Antibody mutations at the interface with a DUF2946 protein

Target, a DUF2946 domain-containing protein from Burkholderiales: MDPLVQKALQRWPDVPACTGWLALDARGQWWIRDAEVHPWPRQGDGRLDKVGASRIQHEKLVEFIQRNYAADPQGYWFFQNGPQRVYVDLEAAPLILRLHGMEDGGLQPSWSAQTGQACVTTAGYVDENGRLFFATTAGPAIMHSLDTGLLAPWLDDALQTLALPGCEALRLERVHFGDLQRVLGFRTRPSIDLYAGREPPVGTA

Starting antibody Fv, numbered sequentially along each chain: VH: QVQLVQSGAEVKKPGASVKVSCKAFGYIFIFHIVHWVRQAPGQGLEWVGWIITLQNFTRYAQKFQGRVTMTRDTSISTAYMELSRLRSDDTAVYYCAREEFDGDGLSISWGQGTMVTVSS VL: DIQMTQSPSSVSASVGDRVTIACQASQYIKDDVNWYQQRPGKAPQLLIYAADNLQSGVPSRFSGSGSGTDFTLTINSLQPEDFATYYCQQGYSSLYTFGGGTKLEIK

The predicted pose of the binder on its target:
């Protein structure tokens, strides 16, 4: 967490947290609204509904968010915007993993989260849609969909084992997405779970 | 580069209200704290209050409690300060200032100021 | 409210002089003092934050020091553009306050 952010939090500790403004999708893209929602809506397939939201494309701002991104003790993830804690609605998981070192037939795999943090996978899971989730040294994560092709040769046919080169084989447990939050210890819907009803509704002056 | 553009000068009678606007350009408005500061002619700076633009959370100097309201419209990146029950000693230049926490150090950007004149 | 007492209220100086401006808080405020320069007819500009941190783009002839209740702004080798009014400001509480200002005039 940045030094100026820590100082602002100490200086103004009574600024309330907020929800319903910021979301992270399963591809590691950050989305922001110009009015809060409770909850952040989802499409029928469970993807975040991004109507009325804008993708944050400013590289320096994305880096700032990602340096000041953490979990609370209940498993809700937030961005610390100076004195203000901004809780994040999650499409799938708080961390989005990219696989490195496998390009051009490379055999030295390494992982990083969308935050830029290097991490090590410690447990693996497959949901009902074939998505791969991991416990990592950095926290709960989902595999980025664009990298699944790099994993395919190292998965068995039944999706029970991932055996990357030079790594211990990782057993993959089948867990429904609705249960993964409990299993991995994270929460995806702060915009409804943490909404106290004290804030003005969306669109009021 | 962030630029803050304020609404034009106002002339008001005692007992009226004034609403000053501050429009932000060149950055995402909702990650800011916006301060309002005034300066009477020939006098020093006086802090009026601040708003956290992501939500309706405000703090006002004790002197202005009950007379000032700070709001924003995030869809047009604009902060507002409304001061009611104006008196002649409210004659001042009113500045907005944006405080941000991203980057190597503290950054504060100022609007150009709005002259509010209260006279009979 | 935390009161900020600034002295002197004005100072006359020549180009090349060293000038020191003092600011005293009514209570302990750690290092949470900012210093601003305001030229006539212009908005204030931040010079120094957290007592001794120079804002990007501010000349090195400006420096700040102090902690607790007593703070100073020093200008080494005064330049023509430095003739302005200077304000201290505490950010220790969520209710900011400014010092009364120090007008720096050419002698």
């Amino acid at each position: 967490m940045d030094p100026l952010v820590q100082k602002a939090l100490q200086r103004w500790p009574d600024v309330p947290a907020c929800t319903g403004w910021l979301a992270l999708d399963a591809r590691g893209q950050w989305w922001i609204r110009d009015a809060e929602v409770h909850p952040w809506p989802r499409q029928g397939d469970g993807r975040l509904d991004k109507v009325g939201a804008s993708r944050i494309q400013h590289e320096k701002l994305v880096e700032f968010i990602q340096r000041n991104y953490a979990a609370d003790p209940q498993g809700y993830w937030f961005f610390q915007n100076g004195p203000q804690r901004v809780y994040v609605d999650l499409e799938a998981a708080p961390l989005i993993l990219r696989l490195h070192g496998m390009e051009d037939g490379g055999l030295q795999p390494s992982w990083s989260a969308q935050t830029g943090q290097a991490c090590v996978t410690t447990a693996g899971y497959v949901d009902e849609n074939g998505r791969l989730f991991f416990a990592t040294t950095a926290g709960p994560a989902i595999m980025h969909s664009l990298d699944t092709g790099l994993l395919a040769p190292w998965l068995d046919d039944a999706l029970q084992t991932l055996a990357l080169p030079g790594c211990e084989a990782l057993r993959l447990e089948r867990v429904h997405f609705g249960d993964l939050q409990r299993v991995l210890g994270f929460r995806t819907r702060p915009s409804i779970d943490l909404y106290a009803g004290r804030e003005p509704p969306v669109g009021t002056a | 580069q962030v630029q803050l553009v304020q609404s034009g000068a106002e002339v008001k009678k005692p007992g009226a209200s004034v609403k000053v606007s501050c429009k932000a350009f060149g950055y995402i408005f909702i990650f800011h704290i916006v301060h309002w500061v005034r300066q009477a002619p020939g006098q020093g700076l006086e802090w009026v209050g601040w708003i956290i633009t992501l939500q309706n959370f405000t703090r006002y100097a004790q002197k202005f409690q009950g007379r000032v309201t700070m709001t924003r419209d995030t869809s047009i990146s604009t902060a507002y300060m409304e001061l009611s029950r104006l008196r002649s000693d409210d004659t001042a230049v009113y500045y907005c200032a944006r405080e941000e926490f991203d980057g190597d150090g503290l950054s504060i950007s100022w609007g150009q100021g709005t002259m509010v004149t209260v006279s009979s | 409210d935390i009161q900020m007492t600034q002295s002197p209220s004005s100072v006359s100086a020549s180009v090349g002089d060293r000038v020191t401006i003092a600011c005293q808080a009514s209570q302990y405020i750690k290092d949470d003092v900012n210093w601003y320069q305001q030229r006539p007819g212009k908005a204030p500009q931040l010079l120094i934050y957290a007592a001794d941190n120079l804002q990007s783009g501010v000349p090195s002839r400006f420096s700040g020091s102090g902690s607790g209740t007593d703070f100073t702004l020093t200008i080494n080798s005064l330049q023509p553009e430095d003739f302005a009014t200077y304000y201290c400001q505490q950010g220790y509480s969520s209710l900011y306050t400014f010092g009364g200002g120090t007008k720096l005039e050419i002698k």

All structures and mutation effects were predicted by computation, not measured.

1. Heavy-chain I52Y was evaluated, and the verdict was a predicted loss. In CDR-H2, isoleucine had rested against target V15; tyrosine instead met target Q84 and hydrogen-bonded to target N81. The added polar contact apparently did not repay the cost of fitting a large ring here. The starting design remained the current lead.

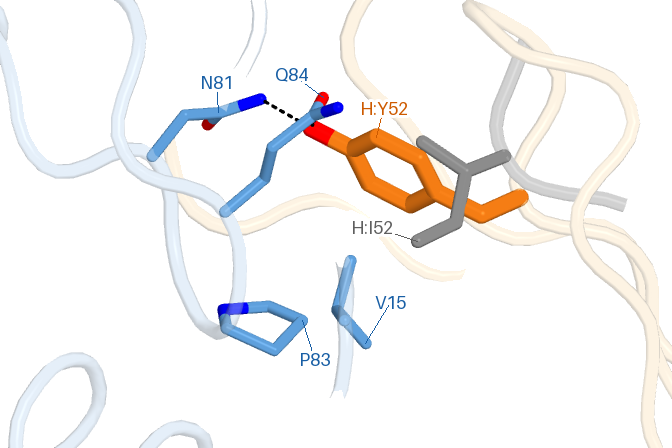
Heavy-chain I52Y, with the old side chain gray, the new one orange, and target V15, N81, P83 and Q84 blue. The close-ups each come from a single predicted structure, whose polar contacts are dashed; the description keeps to bonds found in a majority of the models.

2. As for heavy-chain Q55S, this candidate was predicted to bind more tightly. Serine preserved glutamine's hydrogen bond to target Q84 while trading contact with target C18 for W21, and neighbouring heavy-chain L54 reached target I32. A shorter polar side chain may have let CDR-H2 settle more comfortably. This became the current lead.

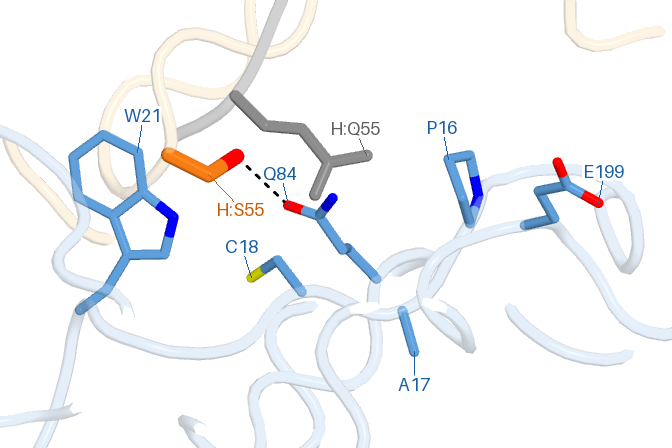
Heavy-chain Q55S beside target C18, W21 and Q84.

3. Once light-chain S94I was introduced, predicted binding weakened. Both side chains at this CDR-L3 position lay against target W12, but light-chain D31 lost its salt bridge to target K7, and light-chain G91 its backbone hydrogen bond to target W12. The extra bulk may have disturbed these polar contacts, and serine stayed.

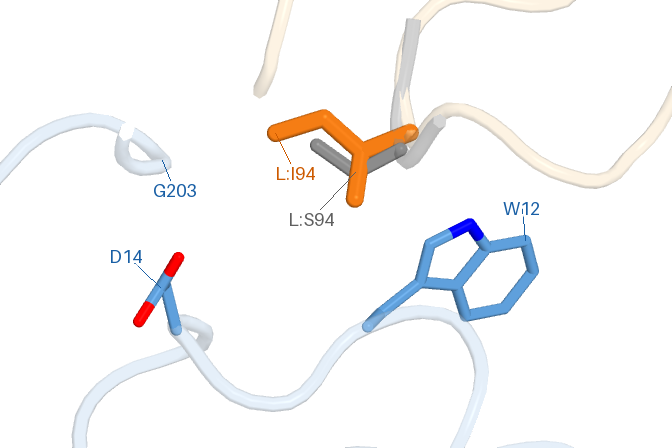
Light-chain S94I beside target W12, D14 and G203.

4. Heavy-chain I52H and light-chain D31Y were assessed together, giving a large predicted loss. Histidine added contact with target V15 and a hydrogen bond to target Q84, but in CDR-L1 tyrosine only grazed target K7, where aspartate had formed a salt bridge. The binding pose also shifted. Either mutation could have been responsible, and neither was kept.

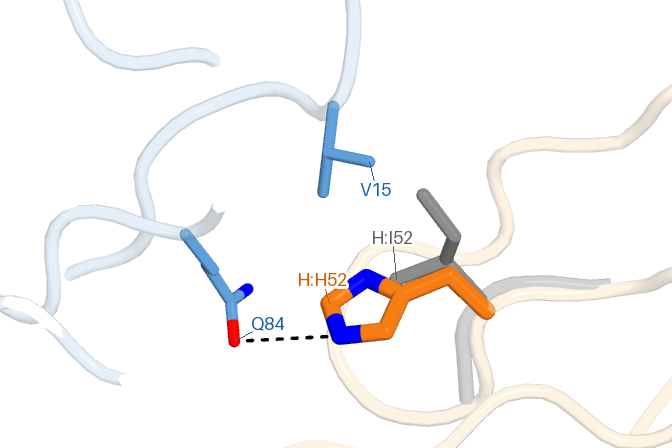
Heavy-chain I52H near target V15 and Q84, with the old binder superimposed on the new pose.

5. With heavy-chain I28Y, S55Y and E99S, the antibody was expected to bind far more loosely. Previously, heavy-chain I28 had contacted target H58 and L61, S55 had hydrogen-bonded to target Q84, and E99 had brushed target R11. The candidate could not be placed reliably on the target, so no new contacts could explain the result. It was discarded.

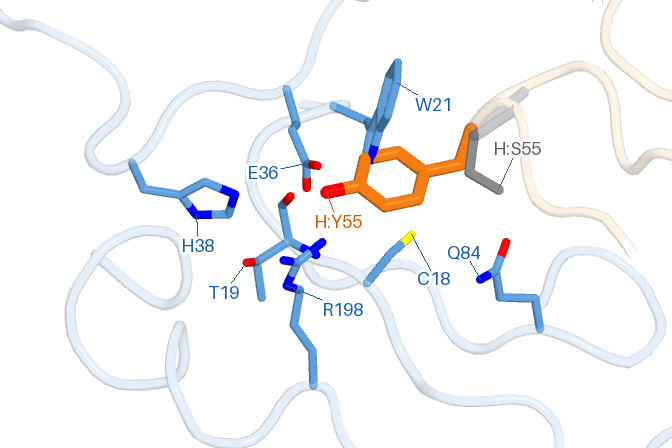
Heavy-chain S55Y, superimposed on the earlier pose, near target C18, W21 and Q84.

6. Heavy-chain F57Y and light-chain G91D drew a neutral verdict in the prediction. Tyrosine covered target V15 and P16 as phenylalanine had. Aspartate added a salt bridge to target R11, but light-chain D31 lost its own to target K7, so the changes may have cancelled. The current lead stood.

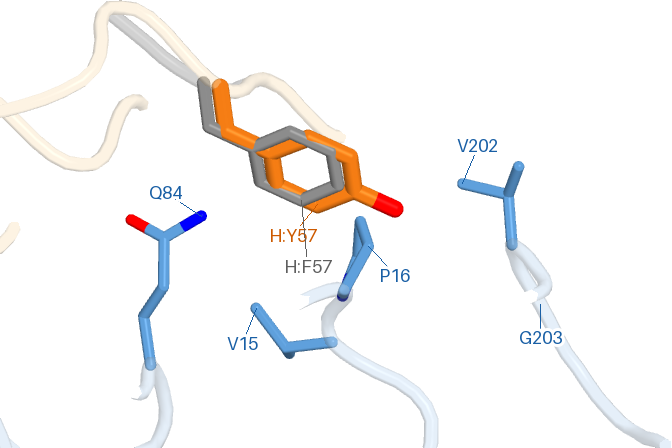
Heavy-chain F57Y beside target V15, P16 and Q84.

7. For heavy-chain I52M and S55V with light-chain S94I, modelled binding was much looser. Methionine extended to target V15 and P83, and light-chain I94 stayed against target W12. Valine touched target C18 but could not supply serine's hydrogen bond to target Q84. That plausibly contributed, although S94I had already been unfavorable alone. All three were dropped.

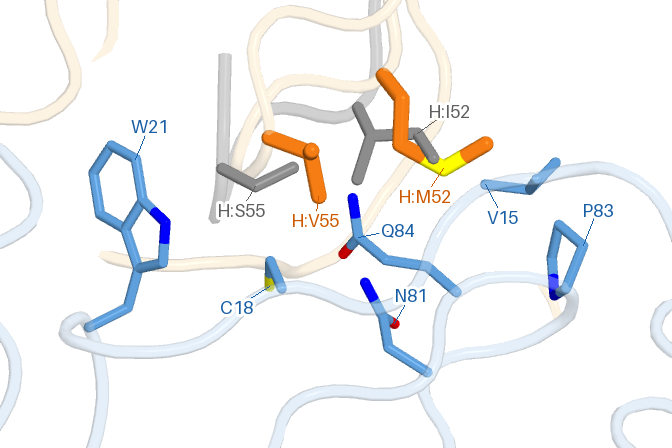
Heavy-chain S55V and I52M among target V15, C18, W21, P83 and Q84.

8. Heavy-chain F57D was predicted to loosen binding. Aspartate formed a hydrogen bond to target Q84 but gave up the ring's packing against target V15 and P16. Covering this nonpolar patch seemed to be worth more than the new bond, and the mutation was not retained.

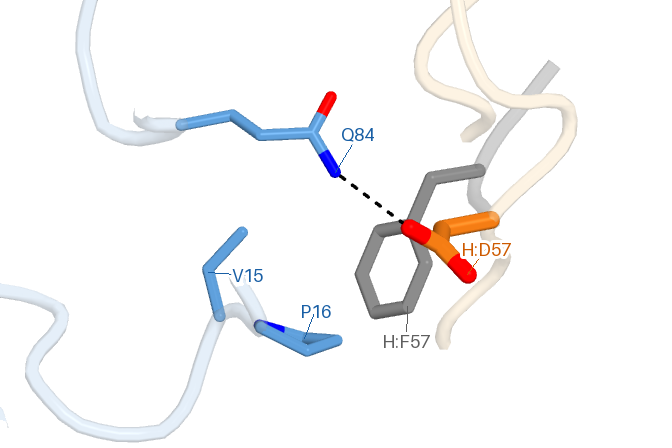
Heavy-chain F57D beside target V15, P16 and Q84.

9. Once heavy-chain S55L was made, the antibody became a much weaker binder in the prediction. Leucine touched target P16, C18 and Q84, but lost serine's contact with target W21 and its hydrogen bond to Q84. Together with the glutamine, tyrosine and valine candidates, this suggested a site suited to a small polar residue. Serine remained.

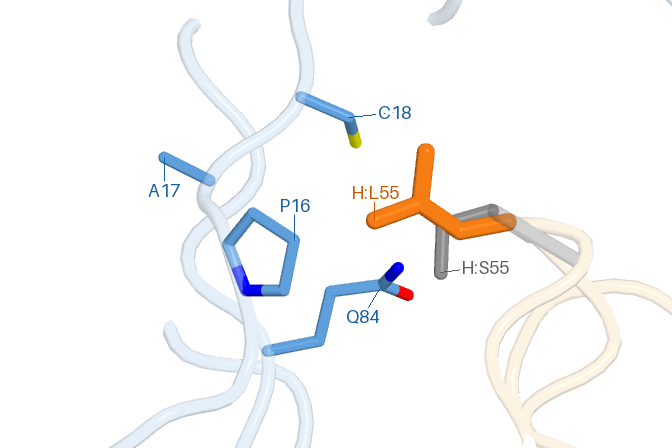
Heavy-chain S55L near target P16, C18 and Q84, with the old binder superimposed on the new pose.

10. Heavy-chain L54M and F57Y were evaluated as a pair, and the verdict was a predicted gain. Methionine kept target W21 and V86, released I32 and F79, and reached C18, while tyrosine added target D14 to V15 and P16. The pose shifted, bringing CDR-H1 new contacts with target W21, I32 and I56. Flexible methionine may have allowed this reseating, but it was not introduced alone. Both mutations entered the current lead.

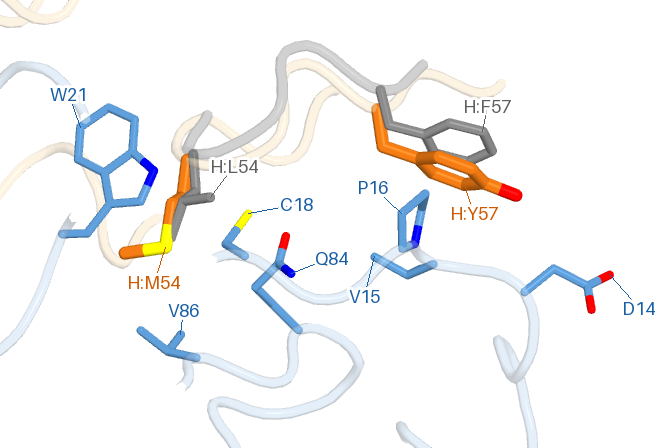
Heavy-chain L54M and F57Y near target D14, V15, P16, C18, W21 and V86, with the old binder superimposed on the new pose.

11. As for heavy-chain M54W and Y57I with light-chain G91E, binding was computed to be far looser. Tryptophan lost target W21, and isoleucine retained only target P16. Glutamate formed a salt bridge with target R11, but heavy-chain F31 parted from target I56, L61 and I65. Disrupted hydrophobic packing probably outweighed the new charge pair, and the set was rejected.

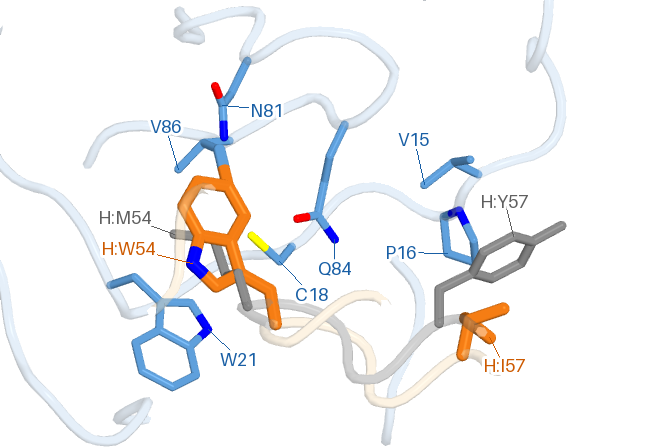
Heavy-chain M54W and Y57I among target V15, P16, C18, W21 and V86.

12. Once heavy-chain I30L and D102S and light-chain G91D were introduced, predicted binding tightened. Leucine kept isoleucine's contacts with target W21 and I32. In CDR-H3, serine settled against target F64, which aspartate had only skimmed, while light-chain D91 added packing and a salt bridge to target R11. Removing a charge beside an aromatic ring and adding one beside arginine may both have helped, though no mutation was isolated. All three joined the current lead.

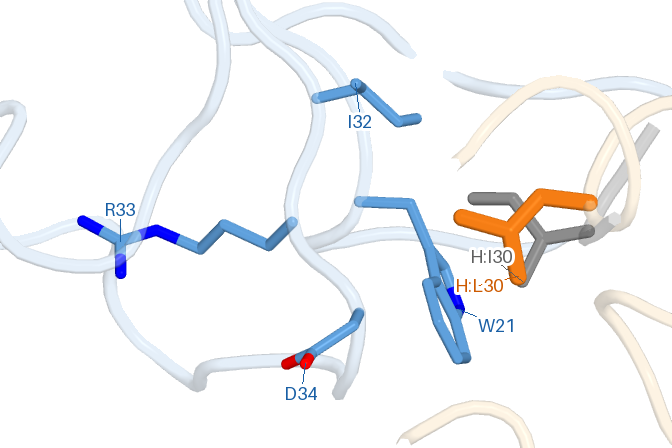
Heavy-chain I30L beside target W21, I32, R33 and D34.

13. Heavy-chain F31L was assessed, and the predicted effect was neutral. Phenylalanine had contacted target I32, I56, L61, I65 and F79; leucine kept only L61, along with the backbone hydrogen bond to target N81. The contacts did not explain why so much packing was dispensable. The current lead kept phenylalanine.

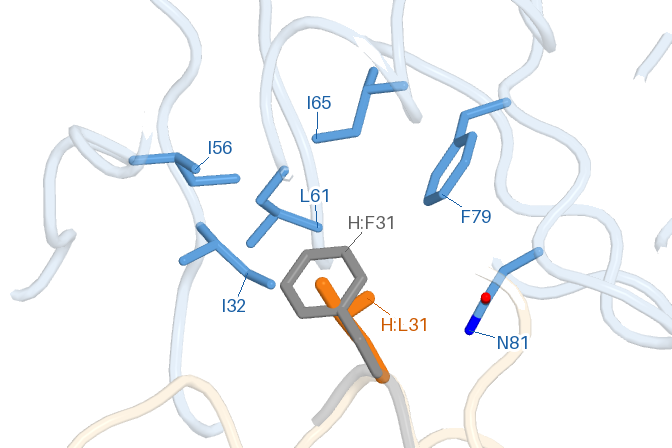
Heavy-chain F31L among target I32, I56, L61, I65, F79 and N81.

14. With heavy-chain F101L, the antibody was predicted to bind far more loosely. The CDR-H3 ring had spanned target L4, A8, F64, G82 and P83, whereas leucine reached only L4 and V5. Heavy-chain F31 also lost its backbone bond to target N81, and heavy-chain S102 its contact with target F64. The ring appeared to anchor separate parts of the site, and it stayed.

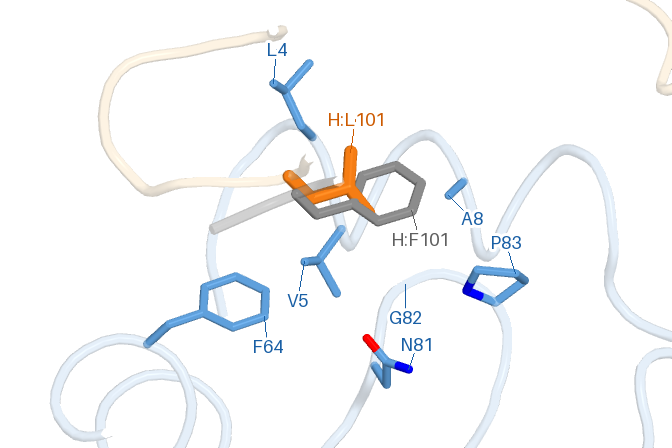
Heavy-chain F101L among target L4, V5, A8, F64, G82 and P83.

15. Once heavy-chain N56A was made, modelled binding was neither tighter nor weaker. Asparagine had no consistent partner on the target, and alanine merely brushed target P201, V202 and G203, suggesting a peripheral position in CDR-H2. Light-chain D91 gained a salt bridge to target K7 without evident benefit. The current lead was unchanged.

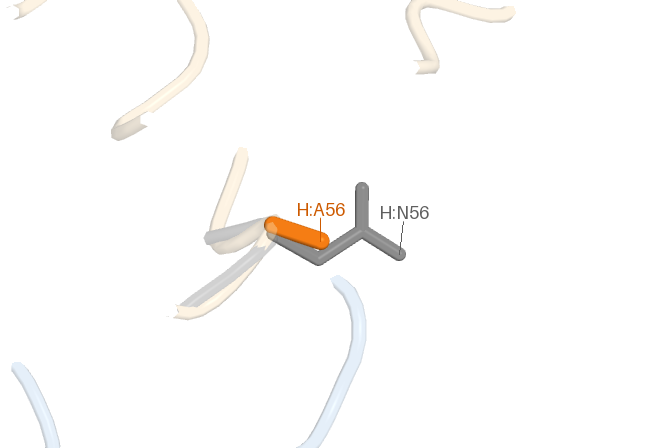
Heavy-chain N56A, with no target residue near enough to be drawn.

16. Heavy-chain M54L and F101L were evaluated together, giving a predicted loss. Heavy-chain L54 exchanged target C18 for I32 and F79, while heavy-chain L101 held only target F64 and G82. Removing the ring was again the likely cause. The loss was milder than with F101L alone, suggesting that the two positions influenced each other. Neither mutation was kept.

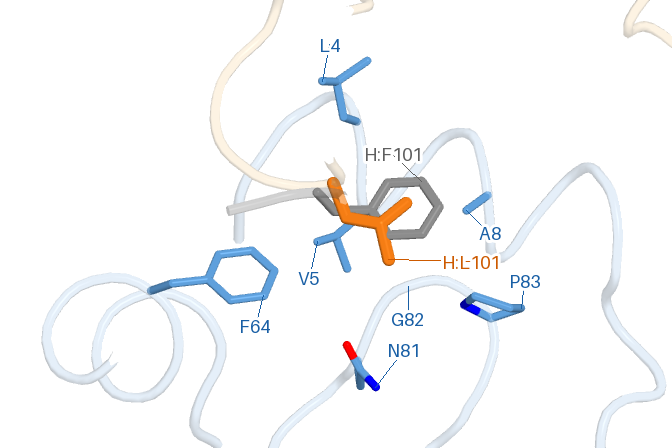
Heavy-chain F101L near target L4, V5, A8, F64, N81, G82 and P83.

The best design was candidate 12, with a confidently modelled interface and far better predicted binding than the start. It carried heavy-chain I30L, L54M, Q55S, F57Y and D102S, and light-chain G91D.

Final sequence: VH: QVQLVQSGAEVKKPGASVKVSCKAFGYIFLFHIVHWVRQAPGQGLEWVGWIITMSNYTRYAQKFQGRVTMTRDTSISTAYMELSRLRSDDTAVYYCAREEFSGDGLSISWGQGTMVTVSS VL: DIQMTQSPSSVSASVGDRVTIACQASQYIKDDVNWYQQRPGKAPQLLIYAADNLQSGVPSRFSGSGSGTDFTLTINSLQPEDFATYYCQQDYSSLYTFGGGTKLEIK

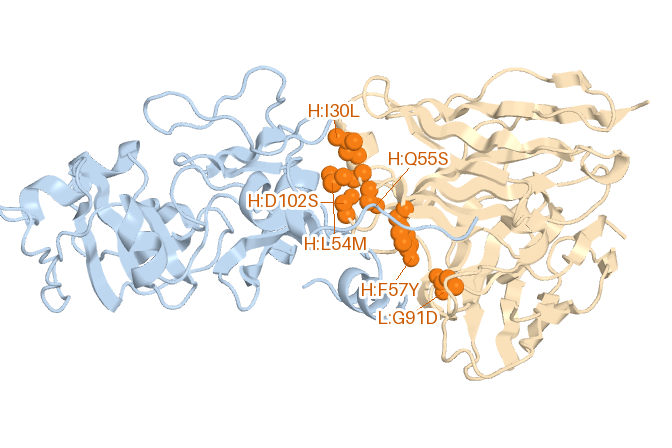
The final complex, with the target pale blue, the binder pale orange, and side chains that differ from the start as orange spheres.

Against this target, the predictions favored hydrophobic heavy-chain contacts supported by a few well-placed polar groups. The clearest heavy-chain preferences were phenylalanine at 101, spanning target A8, F64 and P83; an aromatic ring at 57, covering target V15 and P16; and a small hydrogen-bonding residue at 55, facing target Q84. Heavy-chain L30 and M54 supplied nonpolar packing around target W21, isoleucine was never bettered at heavy-chain 52, and heavy-chain 31 accepted phenylalanine or leucine.

On the light chain, the favored design presented aspartates at 31, 32 and 91 to target K7 and R11, with light-chain S94 and Y96 against target W12. Light-chain D91, like heavy-chain S102, was part of a gain only in combination.

The predictions argued against leucine at heavy-chain 55 or 101, tyrosine at heavy-chain 52, aspartate at heavy-chain 57 and isoleucine at light-chain 94. More generally, they discouraged giving up established nonpolar packing simply to gain a hydrogen bond or salt bridge.